# Designing a minibinder against ribosome-binding factor A

Let's begin with an isoleucine. It sits in a loop of our target, ribosome-binding factor A from an unclassified Spirochaetota bacterium, and side chains from two helices of our 78-residue minibinder gather around it. The structures and binding effects we will look at may be plausible, but all are computed and none is measured.

Here is the target, possibly one domain of the protein: MKYKSERIKTLIIEEVMKIITLGEVKDPRIPRIMTISRITLSKDLHYCHLYFTTIGDKADINKAVNGLNSAAGFFQKIIGERLQLRFTPKIEFRYDEEEEKAFQLDKTLAQIENERREREQKEAKDNSQNEEEE

And here is the starting binder: SKERIRRFLKKFIKMLIKPEEKFGFPAELREYLLEIYKMSSEDVSIEEIIEKIEELKKNASKSTKDILELFLEILKSN

Folding the sequences together gives this model.
């Protein structure tokens, strides 16, 4: 039971990634380079949430969410056909906020480290004005 | 940021190559993505990755070339 559910999740991710990457969906709001970071599938197999990340700003992300969800019926149809599912779950795309939070933390830490390096480099320059070797 | 783009591309490629025998993904594309993934996991510059993709693109099929151009667009815009 648990093993079969995880297999279905893997197959759905693979098929969605293929459809998007190969350009089988024609909505220009949908980025062809994106990653499915997490999937949830309800126990009754009626509902599927796909969490994604992509490169871009907030406006790009909003376009992607809208484009992907406007095409949700297309994804559901193709997945049902290709995976030969008796019942194909209804698909919803969500942006992965946890991945974004992790990225923003890393960015902040890198900025702090760069500021520290700039101060140390500036201090080294000031010292070298007094005939200190580099 | 170059580091965000590098991390994102590594995750994207890793996802595509992991279930390698599935769903008729073009073998040429998968092979090229594996080469790029190996390179991106090394201490090489974004410019070197761009050069590799340009090289792979020269002999790629139309569908593979289209995807490689998308990678170049992302890498070059930042």
């Amino acid at each position: 039971m648990k093993y079969k559910s995880e297999r279905i999740k893997t197959l759905i991710i693979e098929e969605v990634m293929k459809i998007i990457t190969l350009g089988e969906v024609k909505d220009p709001r949908i980025p062809r380079i994106m990653t499915i970071s997490r999937i949830t599938l309800s126990k009754d197999l009626h509902y599927c949430h796909l969490y994604f990340t992509t490169i871009g700003d907030k406006a790009d992300i909003n376009k992607a969410v809208n484009g992907l969800n406007s095409a949700a019926g297309f994804f559901q149809k193709i997945i049902g056909e290709r995976l030969q599912l008796r019942f194909t779950p209804k698909i919803e795309f969500r942006y992965d906020e946890e991945e974004e939070k992790a990225f923003q933390l890393d960015k902040t830490l890198a900025q702090i480290e760069n500021e520290r390096r700039e101060r140390e480099q500036k201090e080294a320059k000031d010292n070298s004005q007094n005939e200190e070797e580099e | 940021s170059k580091e965000r783009i590098r991390r994102f591309l590594k995750k994207f490629i890793k996802m595509l190559i992991k279930p390698e025998e599935k769903f008729g993904f073009p073998a040429e594309l998968r092979e090229y993505l594996l080469e790029i993934y190996k390179m991106s996991s090394e201490d090489v510059s974004i410019e070197e990755i761009i050069e590799k993709i340009e090289e792979l693109k020269k002999n790629a099929s139309k569908s593979t070339k289209d995807i490689l151009e998308l990678f170049l667009e992302i890498l070059k815009s930042n």

That isoleucine is the target's Ile33. The binder's helix 1 runs past it, from the target's Glu100 and Phe103 at one end to Glu14 and Lys18 at the other, while helix 4 approaches Ile33 and Arg32. In each round, we edit the best design so far and compare the result with it.

## Along helix 1

Round 1 is R7L+K11E, and predicted binding is about the same. Early in helix 1, the binder's Arg7 and Lys11 form salt bridges with the target's Asp106 and Glu99, respectively. Leu7 still rests on the target's Phe103, and Glu11 only grazes Thr35. Both bridges vanish at no evident cost, perhaps because water competes well for such charges. We keep the starting design.

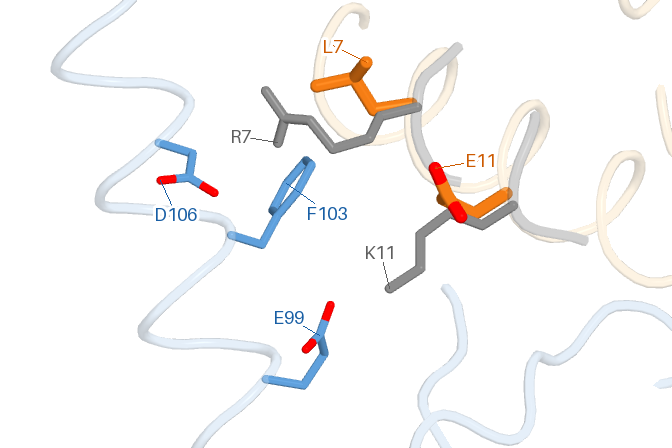
R7L+K11E near the target's Glu99, Phe103 and Asp106, with old side chains in gray, new ones in orange and target residues in blue. These views use one predicted model apiece and draw its polar contacts as dashes; a bond that most other predictions lack is treated as absent in the text.

In round 2, F8I+I67E, predicted affinity decreases sharply. The binder's Phe8 spans the target's Ile33, Met34, Thr54 and Ile55, while Ile67, in helix 4, brushes Thr21, Leu22 and Arg32. The variant has no reliable placement. Losing a broad ring could be responsible, as could putting a charge at a nonpolar position.

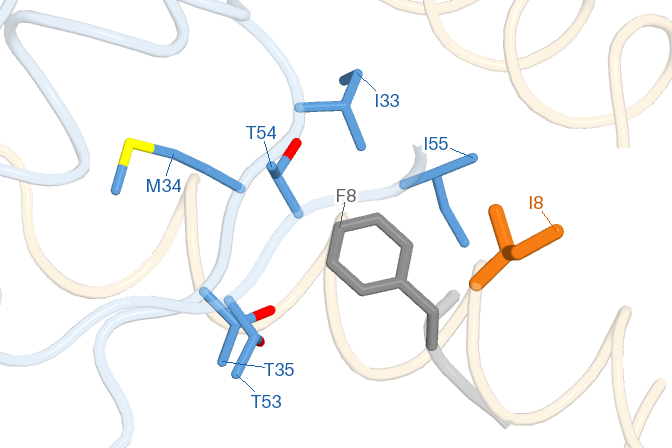
F8I, laid onto the earlier pose, with the target's Ile33, Met34, Thr54 and Ile55.

Round 3, R4L+F25W, is predicted to be harmful. The binder's Arg4 pairs with the target's Glu100 and leans on Phe103. Its Phe25, in the loop after helix 1, lies against the target's Lys18, Thr21 and Leu22. We remove a charge and enlarge a ring together, and with the resulting pose uncertain, we cannot say which matters.

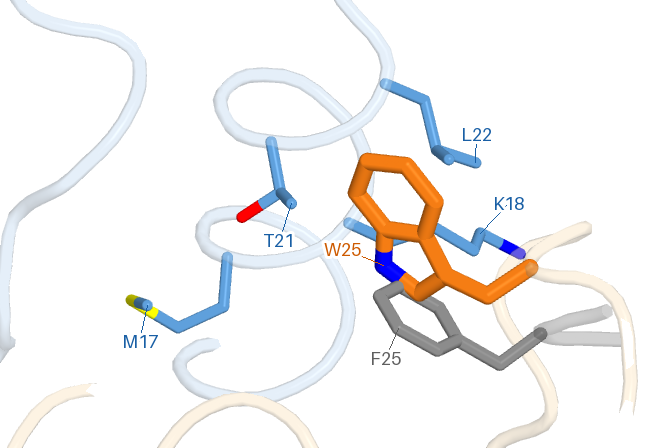
F25W, laid onto the earlier pose, beside the target's Lys18, Thr21 and Leu22.

With F12M in round 4, predicted binding is weaker. The binder's Phe12, a turn beyond Phe8, contacts the target's Met17, Ile33 and Met34. Methionine is also hydrophobic, yet the model cannot place this variant with confidence. That suggests the site favors the shape of a flat, rigid ring.

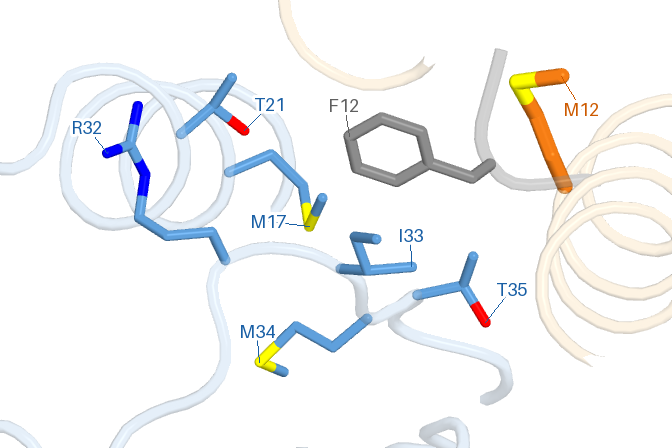
F12M among the target's Met17, Ile33 and Met34.

Round 5 brings F8Q+P26M, and the binder is less likely to bind, by the model. Glutamine puts a polar amide where the ring met the target's Ile33 and Ile55. The binder's Pro26 has no lasting target contact, but may stiffen its loop. Either loss could explain the uncertain pose, and we still have our starting design.

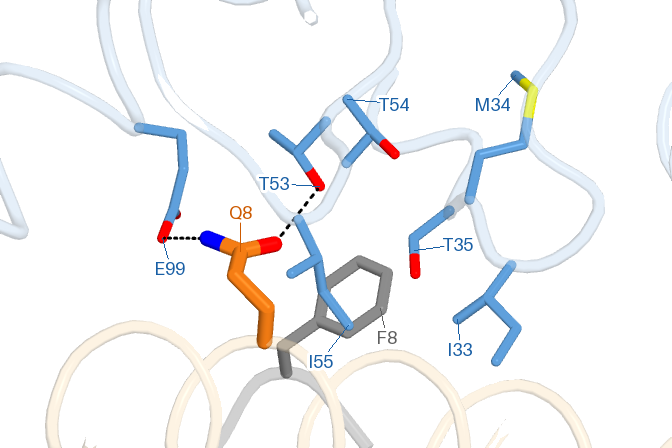
F8Q near the target's Ile33, Met34, Thr54 and Ile55.

## Around the target's Glu14 and Ile33

In round 6 we make F23M+F71V, and predicted affinity increases greatly. At the end of helix 1, the binder's Phe23 lies against the target's Glu14 and Lys18. Met23 gives up Glu14 but keeps both the packing and a backbone hydrogen bond with Lys18. In helix 4, Phe71 touches the target's Ile33, whereas Val71 makes no consistent contact.

Elsewhere, the binder's Phe8 and Phe12 reach the target's Thr35, Phe12 leaves Met34, and the binder's Glu73 meets Ile33. Shedding bulk may let the helices settle differently, though neither edit can take the credit alone. Both go into the new best design so far.

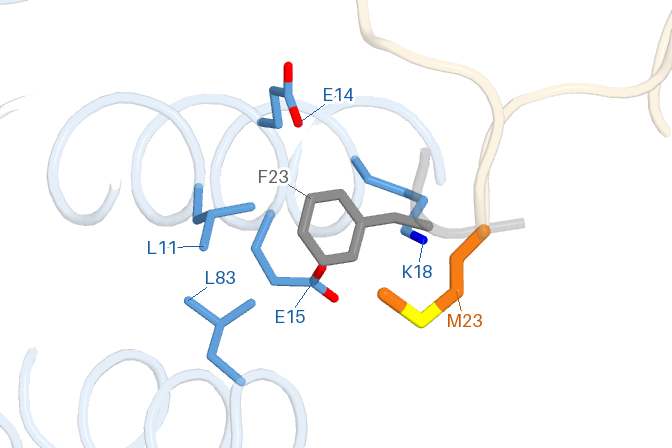
F23M beside the target's Glu14, Glu15 and Lys18.

Round 7, P19K+D66S, makes predicted binding much weaker. The binder's Pro19 rests on the target's Glu14, and Asp66, in helix 4, now forms a salt bridge with the target's Arg32. Lysine might seem a natural partner for Glu14, but no dependable pose emerges. Its length could be the trouble, or the loss of the aspartate's charge.

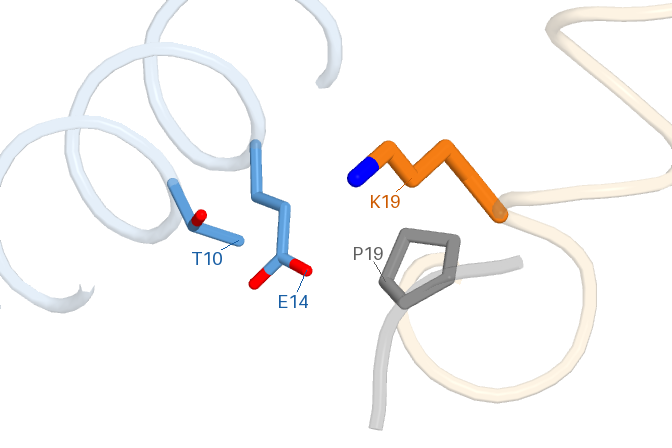
P19K near the target's Thr10 and Glu14.

## Facing the target's Thr21 and Thr35

L16R, in round 8, is predicted to be very harmful. The binder's Leu16, midway along helix 1, now sits against the target's Thr21. With arginine, the model finds no convincing arrangement. A long, charged side chain is probably hard to accommodate in this spot.

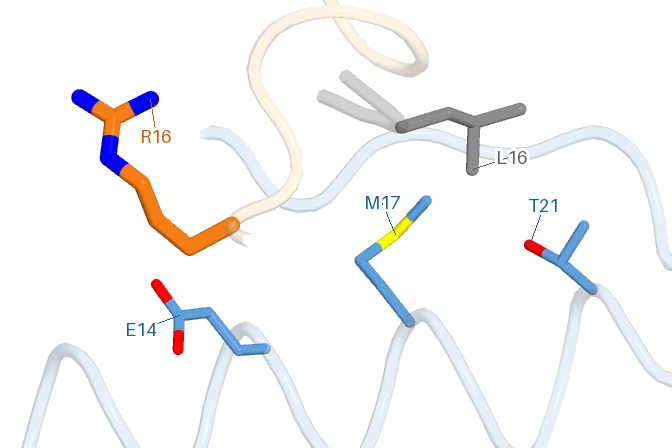
L16R, laid onto the earlier pose, with the target's Glu14, Met17 and Thr21.

Round 9 tries L16H, and again predicted affinity decreases steeply. Histidine is shorter than arginine and often neutral, but it too leaves the pose unresolved. Both replacements are polar, so we can infer that the space beside the target's Thr21 suits a nonpolar side chain of leucine's shape.

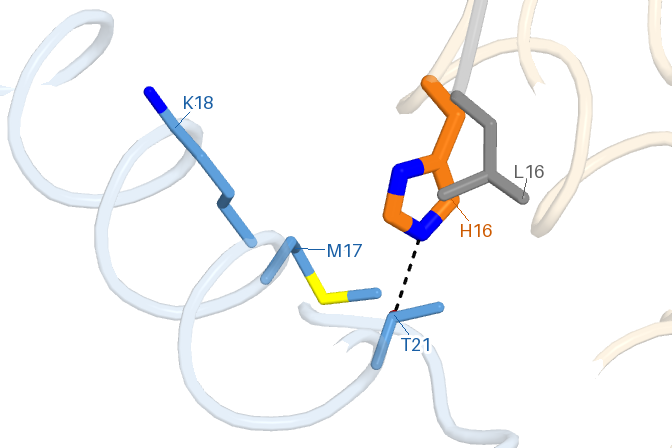
L16H beside the target's Met17, Lys18 and Thr21.

After F12T in round 10, the design is far less likely to bind, by the model. The binder's Phe12 currently contacts the target's Thr35, and the threonine variant cannot be placed reliably. Threonine is small, polar and less comfortable in a helix. Together with the methionine result, this points toward a need for the ring.

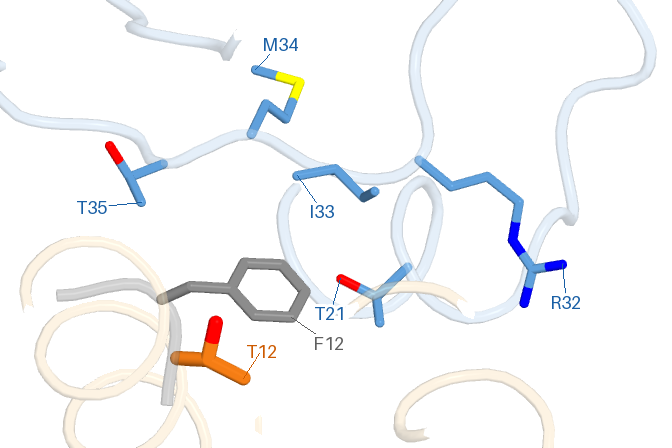
F12T, laid onto the earlier pose, near the target's Ile33, Met34 and Thr35.

## The middle and far end of helix 1

Round 11 is P19S, and predicted binding is stronger. Like the proline, Ser19 touches the target's Glu14. The differences lie nearby: the binder's Lys22 gains packing on Glu14 and a salt bridge to Glu15, and its Met15 trades the target's Thr35 for Ile13. The binder's Phe25 lets go of Leu22.

Proline lacks a backbone amide hydrogen and tends to bend a helix, so serine may let this stretch sit more naturally. We carry P19S forward.

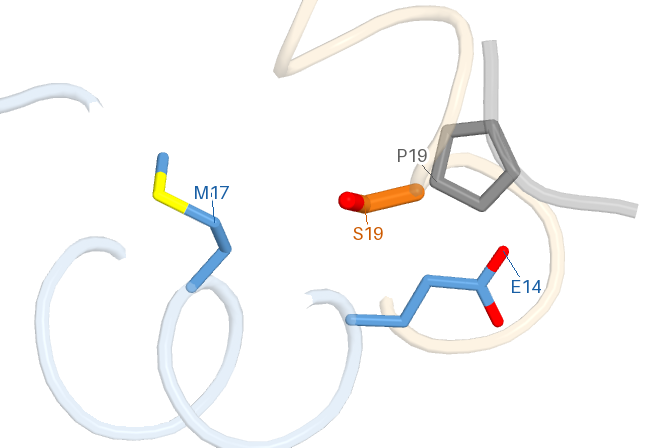
P19S with the target's Glu14 and Met17.

With F8N in round 12, predicted affinity decreases by a wide margin. The binder's Phe8 covers the target's Ile33, Met34, Thr35, Thr53, Thr54 and Ile55. Asn8 keeps only Ile55 and adds a hydrogen bond to the backbone of Gly56, and the binder adopts a different pose. This edit isolates position 8, and it suggests that the broad ring holds the binder in place.

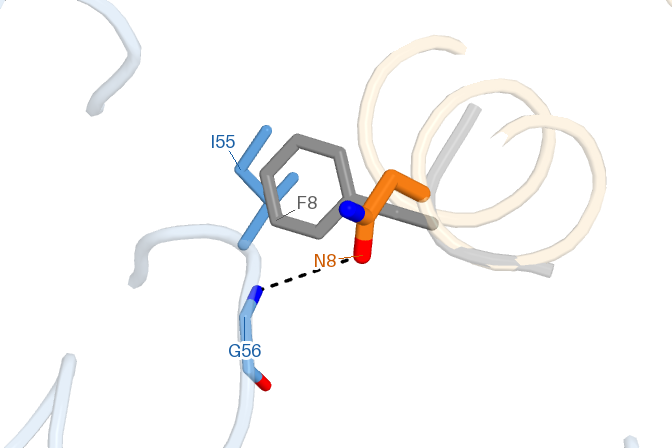
F8N, with the old binder laid onto the new pose, near the target's Ile55 and Gly56.

Round 13, M23F+S61G, gives weaker predicted binding. The binder's Met23 now meets the target's Met17, Lys18 and Thr21, and so does the restored phenylalanine. Position 61, in a binder loop, has no steady contact either way.

Elsewhere, the binder's Met15 loses the target's Ile13 and Lys22 loses Lys18, while Phe25 gains Leu22 and Ser77 gains Ile55. These exchanges don't clearly explain the result, so we keep Met23 and Ser61 without knowing which matters.

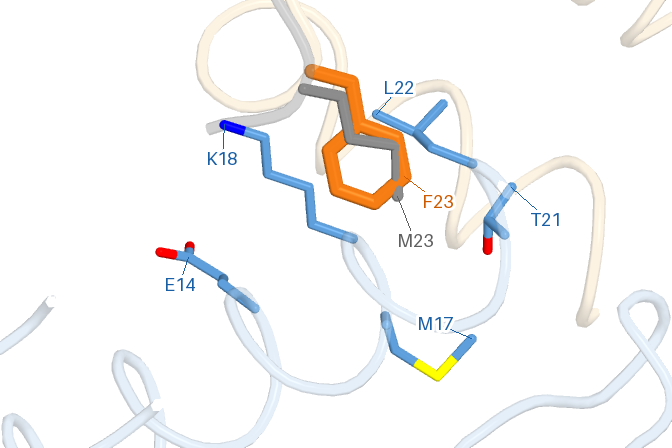
M23F against the target's Met17, Lys18 and Thr21.

The edits of round 14, K11M+K22R, are predicted to be helpful. The binder's Met11 replaces the salt bridge to the target's Glu99 with packing on Glu99 and Thr53. As in round 1, that bridge looks dispensable. The binder's Arg22 loses Lys18 but bridges to both Glu14 and Glu15, where lysine bridged only to Glu15. Arginine's wide charged tip plausibly suits neighboring acids.

The binder's Glu3 also reaches the target's Phe103, and Arg4 reaches Ile55. Phe12 regains Met34, while both it and Phe8 leave Thr35. The gain belongs to the pair of edits, and we adopt both.

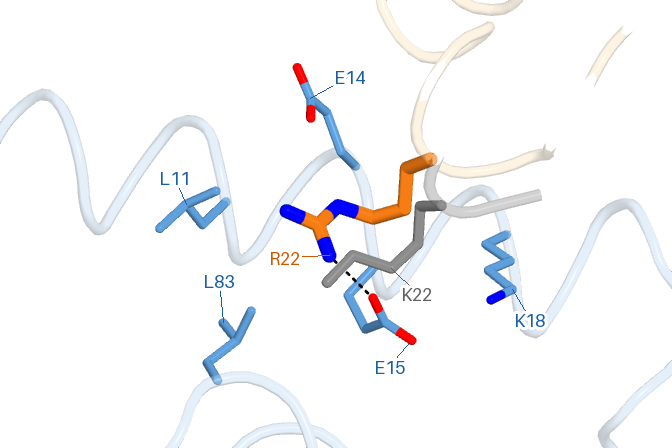
K22R near the target's Glu14, Glu15 and Lys18.

## The target's loops and neighboring helix

In round 15, F8M+M23L, predicted affinity decreases. The binder's Met8 retains the target's Thr53 and Thr54 but loses Ile33, Met34 and Ile55. Leu23 keeps the target's Lys18 and Thr21, and swaps Met17 for Leu22. The contacts that the binder's Arg4, Met11 and Phe12 gained last round disappear, though Arg22 picks up Lys18 and Ile74 picks up Ile55. The shrunken footprint at position 8 is a likely cause, but Leu23 may contribute.

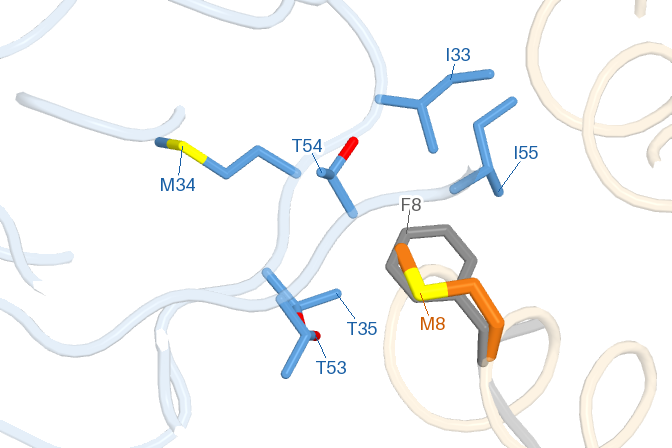
F8M among the target's Ile33, Met34, Thr53, Thr54 and Ile55.

Round 16, F12Y+M23A, leaves the design less likely to bind, by the model. The binder's Tyr12 holds the target's Met34 but loses Ile33, and Ala23 reaches only Lys18, leaving Met17 and Thr21. The binder's Arg4 also slips off Ile55, and Met11 off Thr53. A hydroxyl may fit poorly in the nonpolar patch, or alanine may simply be too short.

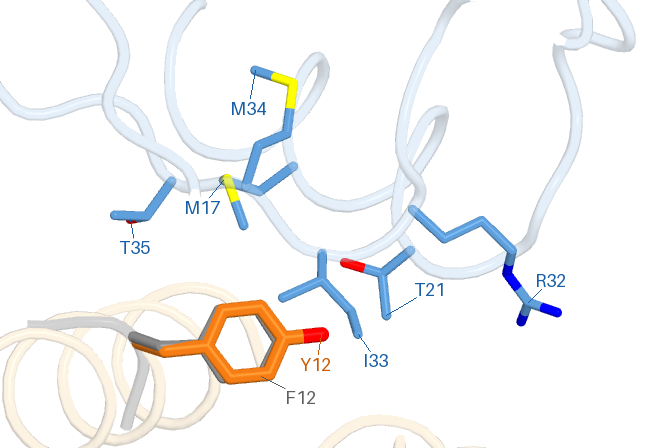
F12Y beside the target's Ile33 and Met34.

For L16F+S19T in round 17, predicted binding is much weaker. The binder's Leu16 by now only skims the target's Thr21, and Phe16 presses against it, while Thr19 keeps serine's contact with Glu14. But the binder's Phe12 loses Met34, Arg22 loses its packing on Glu15, and Leu70 loses Ile33. Extra bulk at either edited position may be nudging the binder away.

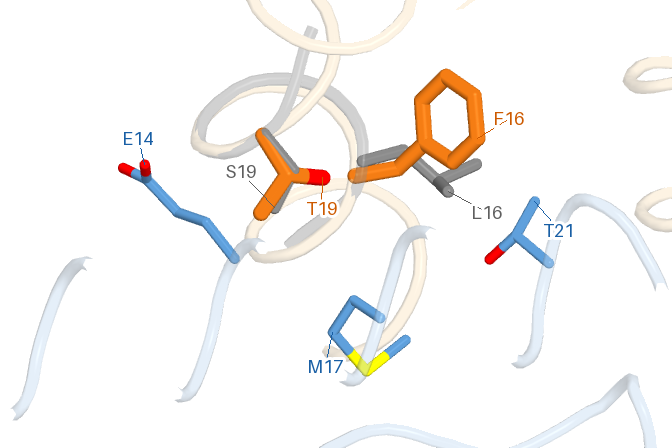
L16F+S19T near the target's Glu14, Met17 and Thr21.

## The whole interface

The best design overall comes from round 14 and carries K11M+P19S+K22R+F23M+F71V. Its predicted binding is far stronger than that of the start, and the model is confident of its interface.

Here is its sequence: SKERIRRFLKMFIKMLIKSEERMGFPAELREYLLEIYKMSSEDVSIEEIIEKIEELKKNASKSTKDILELVLEILKSN

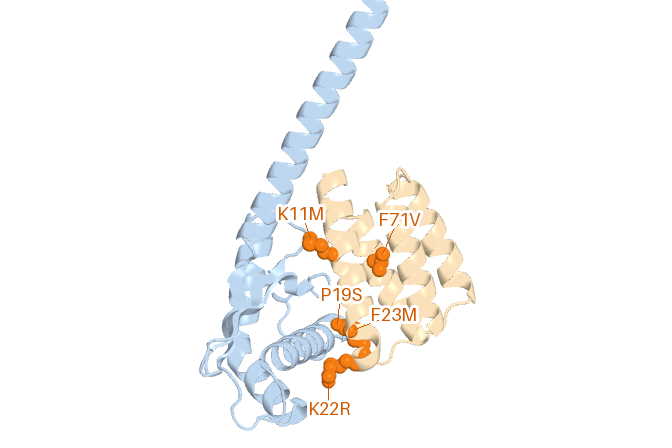
The final complex, with the target in pale blue, the binder in pale orange and side chains that differ from the start as orange spheres.

So what does this target want? The predictions favor phenylalanine at binder positions 8 and 12, covering the target's Ile33 and Met34, with Phe8 extending to Thr53, Thr54 and Ile55. They favor leucine at 16, near Thr21, and serine over proline at 19, beside Glu14.

With less certainty, since the edits came in pairs, they favor methionine at binder positions 11 and 23, arginine at 22 facing the target's Glu14 and Glu15, and the smaller valine at 71. The binder's Met15 on Ile13 and Met17, and its Leu70, Glu73 and Ile74 around Ile33, also carry the interface but are untested. Its Arg4 and Arg7 pair with the target's Glu99, Glu100 and Asp106, though Arg7 appears replaceable.

The predictions argue against giving up either central ring, putting polar side chains at 16, or adding bulk at 16 and 19 together. For this target, they favor well-fitted nonpolar packing in the middle, with charge pairs toward the edges.